# Minibinder design against a Synergistales Rrf2 family transcriptional regulator

Target, an Rrf2 family transcriptional regulator from Synergistales: MKLSTKARYGLRAMMCLALAENGKVTMARVISEKEGLPLSYLEQLFAMLKRGGLVRSLKGPSGGYALARPAKEISLAEVITALEGRICIASCEDVAICRPHPASCALKEILDGANEALLAYFQEMTLADFAEIQLEKTAATLRAAEVSH

Starting minibinder: GLLEDFIAAKNEAEELQVLIRALKQPPNEDSGSDARFALMFISENADALSPEQIAEGRRVAREVLAAQ

Modelled complex:
Amino acid sequence: MKLSTKARYGLRAMMCLALAENGKVTMARVISEKEGLPLSYLEQLFAMLKRGGLVRSLKGPSGGYALARPAKEISLAEVITALEGRICIASCEDVAICRPHPASCALKEILDGANEALLAYFQEMTLADFAEIQLEKTAATLRAAEVSH
Amino acid sequence: GLLEDFIAAKNEAEELQVLIRALKQPPNEDSGSDARFALMFISENADALSPEQIAEGRRVAREVLAAQ
């Protein structure tokens, strides 16, 4: 199983919003420059996330995007789901094609359990957790550069 | 358009083909940023791309950047 590029780039964009303090509006161009994502592509990701209720947009020359809820209340599972539809290691359709009665398929049961475990992992992790991990990695890198200089 | 095709692509190989097609069009104000994104995309997704796709994508993106 591999997260789509939409999910991976969308998570990075949402992390940038989580790093902005107290629901502060962030211009898409700032995120585009920081993450190296084309502006128009990033705006399409935000349209999907807005439909998912995870971001809000603000009009005007100082407009941009902000989280719709506090970062500590938005799980990574919510972000991935808004961009991919569901978190899944393998399609239940493939199992159904191979067997006429999926309830009799032990492999389907095993795969459903794995999908549930993956979902639970991302449900437990919030955008605030993601942002905190990034801040620690940034701080560690800066400390290493200062020591090496 | 290009962005609809990129978002609709089913995998990294198709996404890269969309980027390559866009970079082969006449230059515009976004060509430089699109070329830099293509290079980043290849770097981050190399495991999902063939060596031929990587080489072509890098070649096209570098040609666009050289023309800047």

All structures and binding changes described here were predicted by computation, not observed in experiments.

## 1. Asp34Asn

Asp34Asn, applied to the starting binder, yielded a tighter predicted binder and became the parent sequence. This position in the binder's third helix only grazed target Pro38, before and after. Removing a negative charge may have helped, but the contacts did not explain the gain.

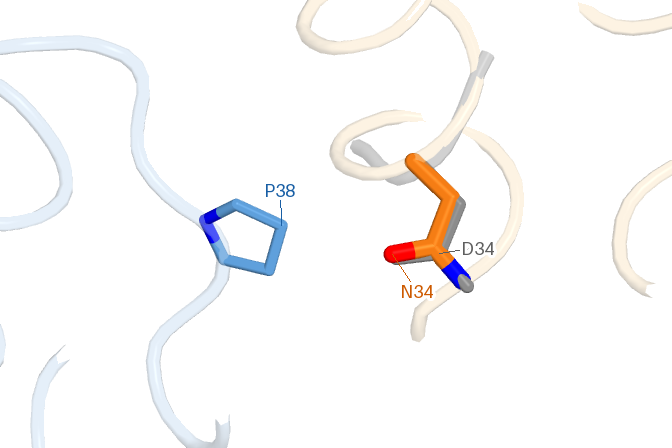
Asp34Asn beside target Pro38, with the old side chain in gray, the new one in orange and target residues in blue. Throughout, dashed lines are the polar contacts of just the one model drawn; only those that persist from model to model count as bonds in the text.

## 2. Asn45Ser

Relative to the parent sequence, Asn45Ser made the predicted interaction weaker and was dropped. Asn45, in the third helix, had hydrogen-bonded to target Arg8, which the shorter serine hardly reached. Binder Phe6 gained packing on target Thr5, but binder Glu12 lost it, and the binder's Phe41 and Asp47 lost contact with target Tyr9 and Lys2, respectively.

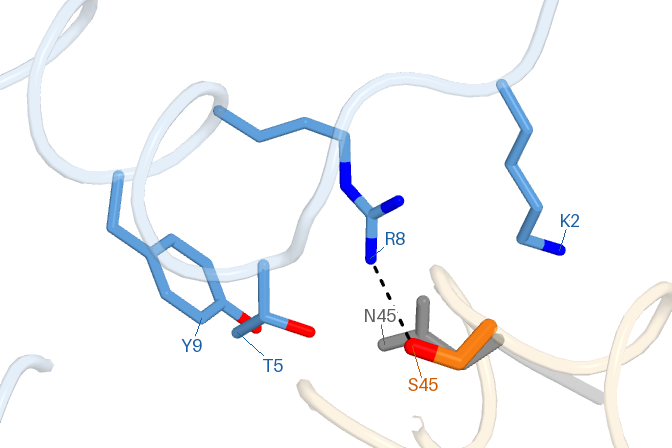
Asn45Ser with target Lys2, Thr5, Arg8 and Tyr9.

## 3. Leu3Arg/Phe37Gln

Introduced together, Leu3Arg/Phe37Gln severely compromised the predicted affinity and were discarded. No reliable binding pose emerged. Leu3, in the first helix, had packed against target Ser40, Tyr41 and Gln44, and Phe37, in the third, against target Tyr9, Leu37, Pro38 and Tyr41. Polar replacements probably suited this largely hydrophobic surface poorly, though their effects could not be separated.

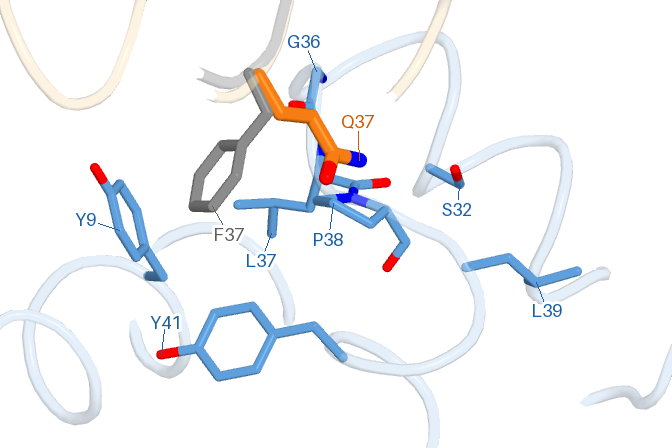
Phe37Gln laid onto the parent pose, with target Tyr9, Leu37, Pro38 and Tyr41.

## 4. Glu12Asp

Glu12Asp yielded a binder predicted to be about equivalent to the parent sequence, which was retained. Glu12, in the second helix, had formed salt bridges with target Lys2 and Arg8 and packed on Thr5. The shorter aspartate kept only the Lys2 bridge but hydrogen-bonded to Thr5, including its backbone.

The pose shifted, bringing binder Leu3 onto target Ala47 and binder Phe6 onto target Lys6, while the binder's Glu15 and Met40 left target Thr5 and Tyr9, respectively. Gains and losses apparently balanced.

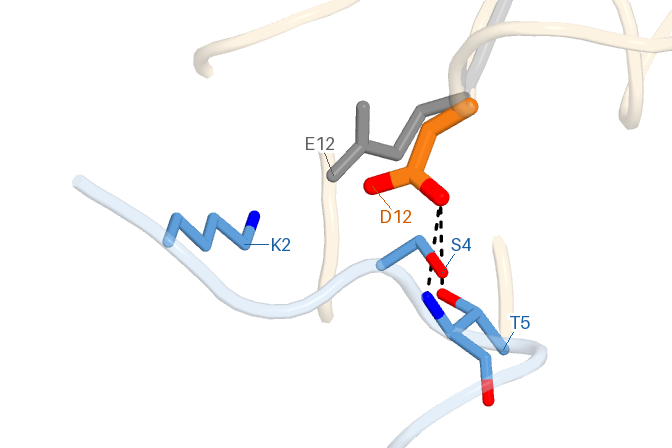
Glu12Asp with target Lys2, Ser4 and Thr5, the old binder laid onto the new pose.

## 5. Glu15Gly/Phe37Gln

Relative to the parent sequence, Glu15Gly/Phe37Gln made the modelled interaction far weaker, with no dependable pose, and neither swap was kept. Glu15, in the second helix, had hydrogen-bonded to and packed on target Thr5. Glycine removed that side chain and could also have loosened the helix, while glutamine removed the aromatic ring at binder position 37. Either could have caused the loss.

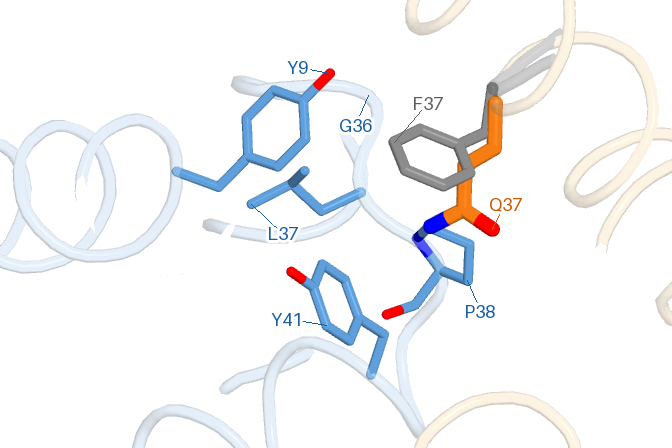
Phe37Gln laid onto the parent pose, with target Tyr9, Gly36, Leu37, Pro38 and Tyr41.

## 6. Glu15Ala

Introduced alone, Glu15Ala sharply compromised the predicted affinity and was rejected. The complex again could not be modelled with confidence. Alanine favors helices, so the likelier cause was the loss of glutamate's hydrogen bond and packing with target Thr5. That contact had been dispensable in step 4, but there the pose had shifted and binder Asp12 bonded to Thr5 instead.

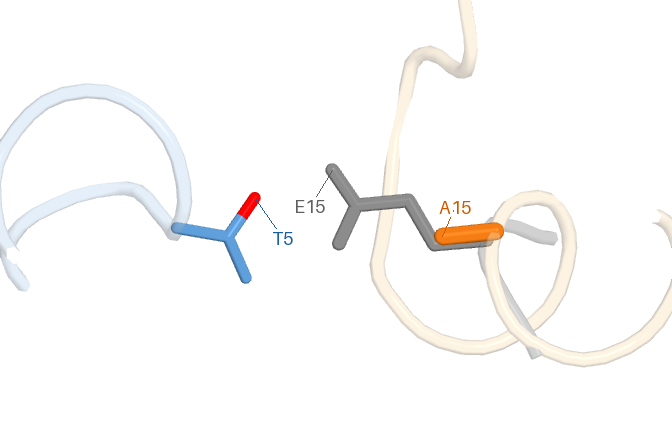
Glu15Ala beside target Thr5.

## 7. Met40Leu

Met40Leu yielded a looser predicted binder, leaving the parent sequence unchanged. Met40, in the third helix, had packed on target Tyr9 and Gly36, whereas leucine only brushed target Glu35 and Gly36. Both side chains are hydrophobic, so methionine's longer, unbranched shape was probably what allowed it to reach the tyrosine.

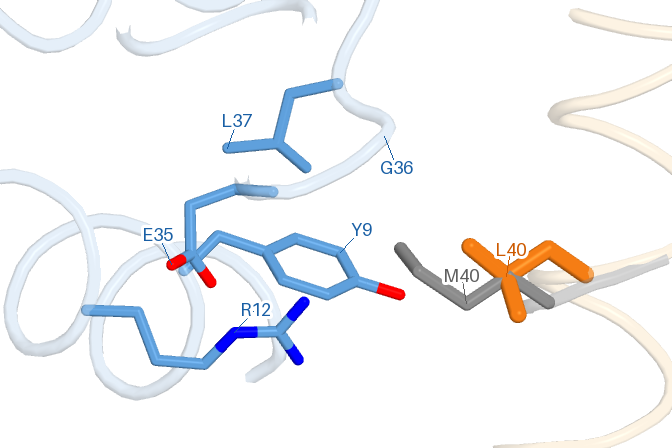
Met40Leu with target Tyr9, Glu35 and Gly36.

## 8. Glu12Trp/Glu44Arg

Compared with the parent sequence, Glu12Trp/Glu44Arg made the predicted interaction much weaker and were not carried forward. No convincing pose was found. Binder Glu12 had paired with target Lys2 and Arg8, while Glu44, in the third helix, had formed a salt bridge with target Arg12 and a hydrogen bond with Tyr9. Replacing both acids with a bulky ring and a positive charge plausibly spoiled the match to this basic patch, but neither swap was tested alone.

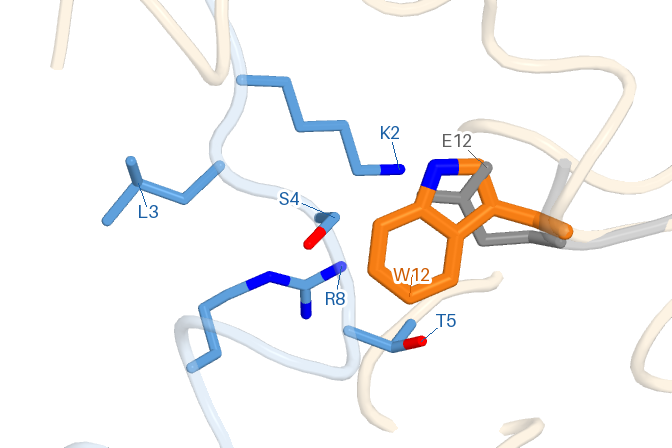
Glu12Trp laid onto the parent pose, with target Lys2, Thr5 and Arg8.

## 9. Phe6Ile

Introduced into the first helix, Phe6Ile compromised the predicted affinity and was set aside. Isoleucine still packed on target Tyr41, as phenylalanine had, and binder Ile7 gained a contact with target Lys6. The contacts therefore did not account for the loss, although a flat ring may have fitted the tyrosine better than a branched side chain.

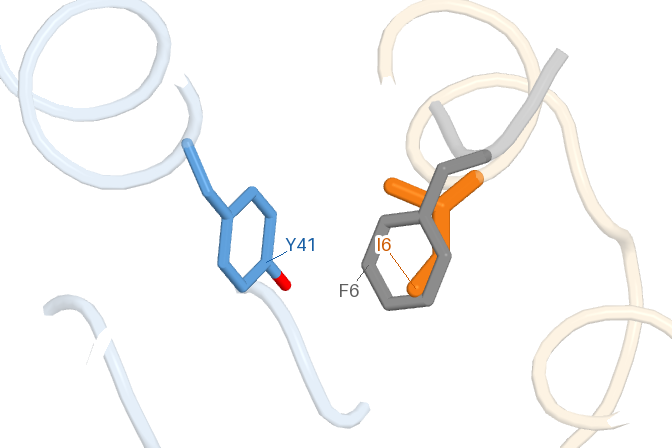
Phe6Ile beside target Tyr41.

## 10. Phe6His

Phe6His yielded a binder predicted to be looser, so Phe6 stayed. Histidine kept the packing on target Tyr41, added packing on Ser40 and Gln44, and hydrogen-bonded to Ser40. The pose moved, with the binder's Leu3, Glu15 and Asp30 gaining contacts to target Glu43, Tyr41 and Arg29, respectively. However, binder Glu12 lost both salt bridges and its packing on target Thr5, which may have outweighed those additions.

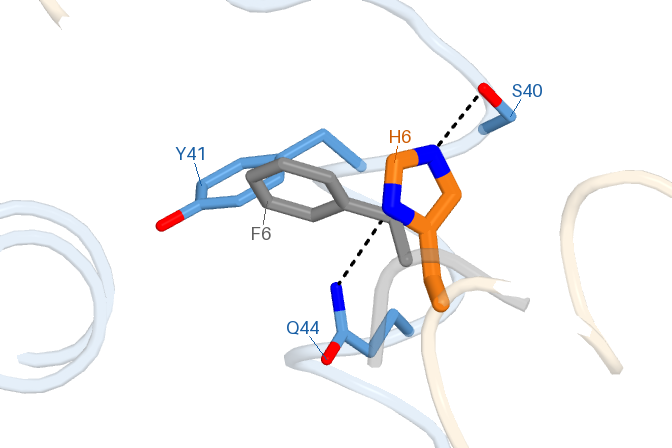
Phe6His with target Ser40, Tyr41 and Gln44, the old binder laid onto the new pose.

## 11. Leu3Gln/Asn45Asp

Relative to the parent sequence, Leu3Gln/Asn45Asp made the computed interaction far weaker, gave no trustworthy pose and were dropped. Glutamine put a polar group where binder Leu3 had packed on target Ser40, Tyr41 and Gln44. Aspartate might have been expected to suit target Arg8, the hydrogen-bond partner of binder Asn45, but the paired swaps left its own effect unknown.

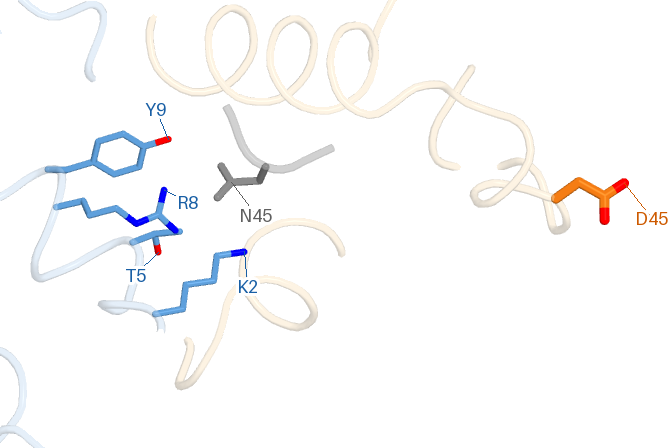
Asn45Asp laid onto the parent pose, with target Lys2, Thr5, Arg8 and Tyr9.

## 12. Ser33Glu/Ser43Asp

Introduced together, Ser33Glu/Ser43Asp greatly improved the predicted affinity, and both entered the parent sequence. Neither serine, both in the third helix, had made steady contact with the target. Glu33 packed on target Pro38 and hydrogen-bonded to the backbone of Leu39, while Asp43 still had no steady partner. The salt bridge between binder Asp47 and target Lys2 was lost.

Glutamate's reach to the target loop offered a plausible explanation. However, the swaps were never separated, and the added negative charge of either might have contributed.

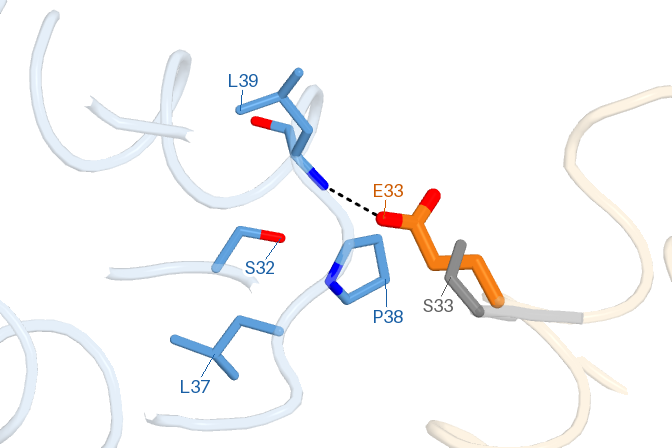
Ser33Glu with target Ser32, Leu37, Pro38 and Leu39.

## 13. Phe6Tyr

Phe6Tyr yielded a much looser predicted binder and was discarded. Tyrosine packed on target Tyr41 just as phenylalanine had, so the contacts did not explain so large a loss. The added hydroxyl may have been hard to accommodate. Together with the isoleucine and histidine results, this suggested a preference for a nonpolar aromatic ring at binder position 6.

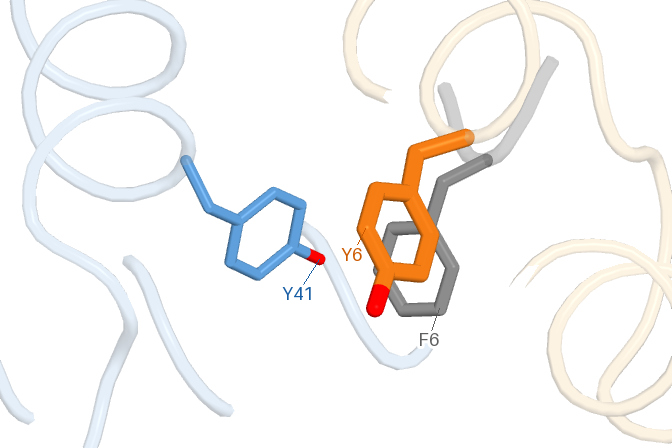
Phe6Tyr beside target Tyr41.

## 14. Phe37Ile

Relative to the parent sequence, Phe37Ile made the predicted interaction far weaker and was not kept. No pose could be assigned with confidence. Binder Phe37 had spanned target Tyr9, Leu37, Pro38 and Tyr41, and the smaller, branched isoleucine presumably could not cover that surface. Hydrophobicity alone seemed insufficient, in keeping with a need for the ring that both Phe37Gln variants had also lacked.

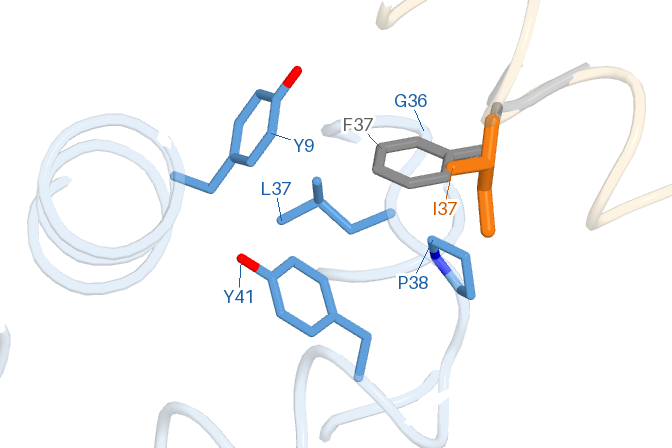
Phe37Ile laid onto the parent pose, with target Tyr9, Leu37, Pro38 and Tyr41.

## 15. Leu3Trp

Introduced into the binder, Leu3Trp improved the predicted affinity and joined the parent sequence. Tryptophan kept leucine's packing on target Ser40 and Tyr41 and extended it to Pro38. Its broad ring probably buried more nonpolar surface, which the polar arginine and glutamine tried here in paired swaps would have done less well.

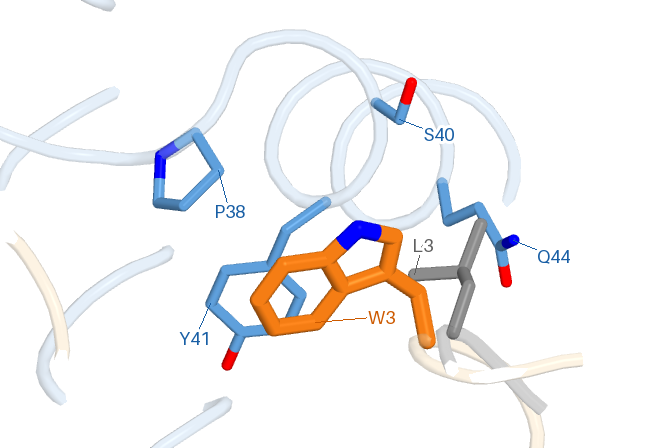
Leu3Trp with target Pro38, Ser40, Tyr41 and Gln44.

## 16. Ile7Val

Ile7Val yielded a binder predicted to be roughly equivalent to the parent sequence, and Ile7 was retained. In the first helix, isoleucine had packed on target Tyr41, Gln44 and Met48. Valine lost Gln44 but packed on target Lys6 and hydrogen-bonded to it through its own backbone, apparently an even exchange.

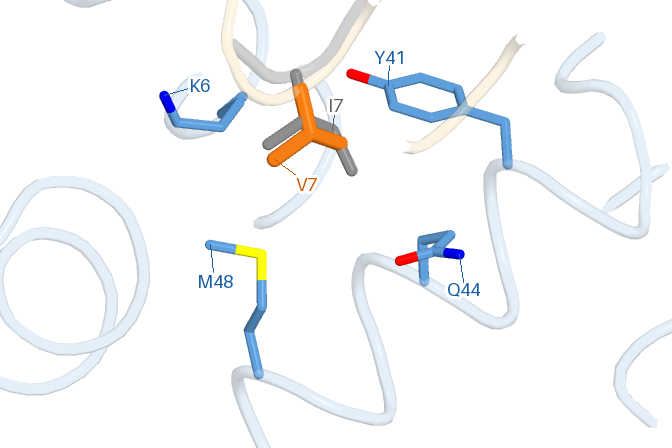
Ile7Val with target Lys6, Tyr41, Gln44 and Met48.

## The resulting design

The best design carried Leu3Trp/Ser33Glu/Asp34Asn/Ser43Asp. It was predicted to bind far better than the starting sequence, and its interface was modelled with confidence.

Final sequence: GLWEDFIAAKNEAEELQVLIRALKQPPNEDSGENARFALMFIDENADALSPEQIAEGRRVAREVLAAQ

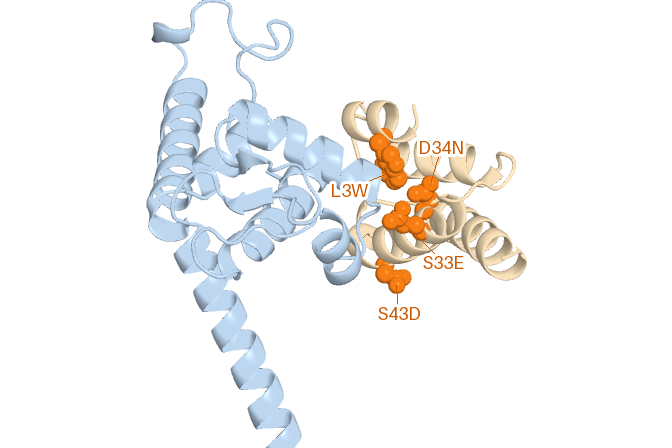
The final complex, with the target in pale blue, the binder in pale orange and side chains that differ from the start as orange spheres.

## What the predictions favored

On the target surface formed by Tyr9, Leu37, Pro38 and Tyr41, the predictions favored large hydrophobic side chains. The binder supplied tryptophan at position 3, phenylalanine at 6 and 37, methionine at 40, and isoleucine or valine at 7. Binder Phe41 also packed on target Thr5 and Tyr9 but was never varied.

Around target Lys2, Thr5, Arg8 and Arg12, they favored acids and hydrogen-bonding groups: glutamate or aspartate at binder position 12, glutamate at 15 and asparagine at 45. Binder Glu44 paired with target Arg12, though it was changed only in a double swap. Binder Glu33, which reached the backbone of target Leu39, was favored together with Asp43, and Asn34 was preferred for reasons that remained unclear.

The predictions argued against shortening the binder's Glu15, Met40 or Asn45, replacing Phe6 or Phe37 even with similar residues, or removing both acids that faced the target's basic patch. Polar residues at binder position 3 also fared badly, though only in combination with other swaps.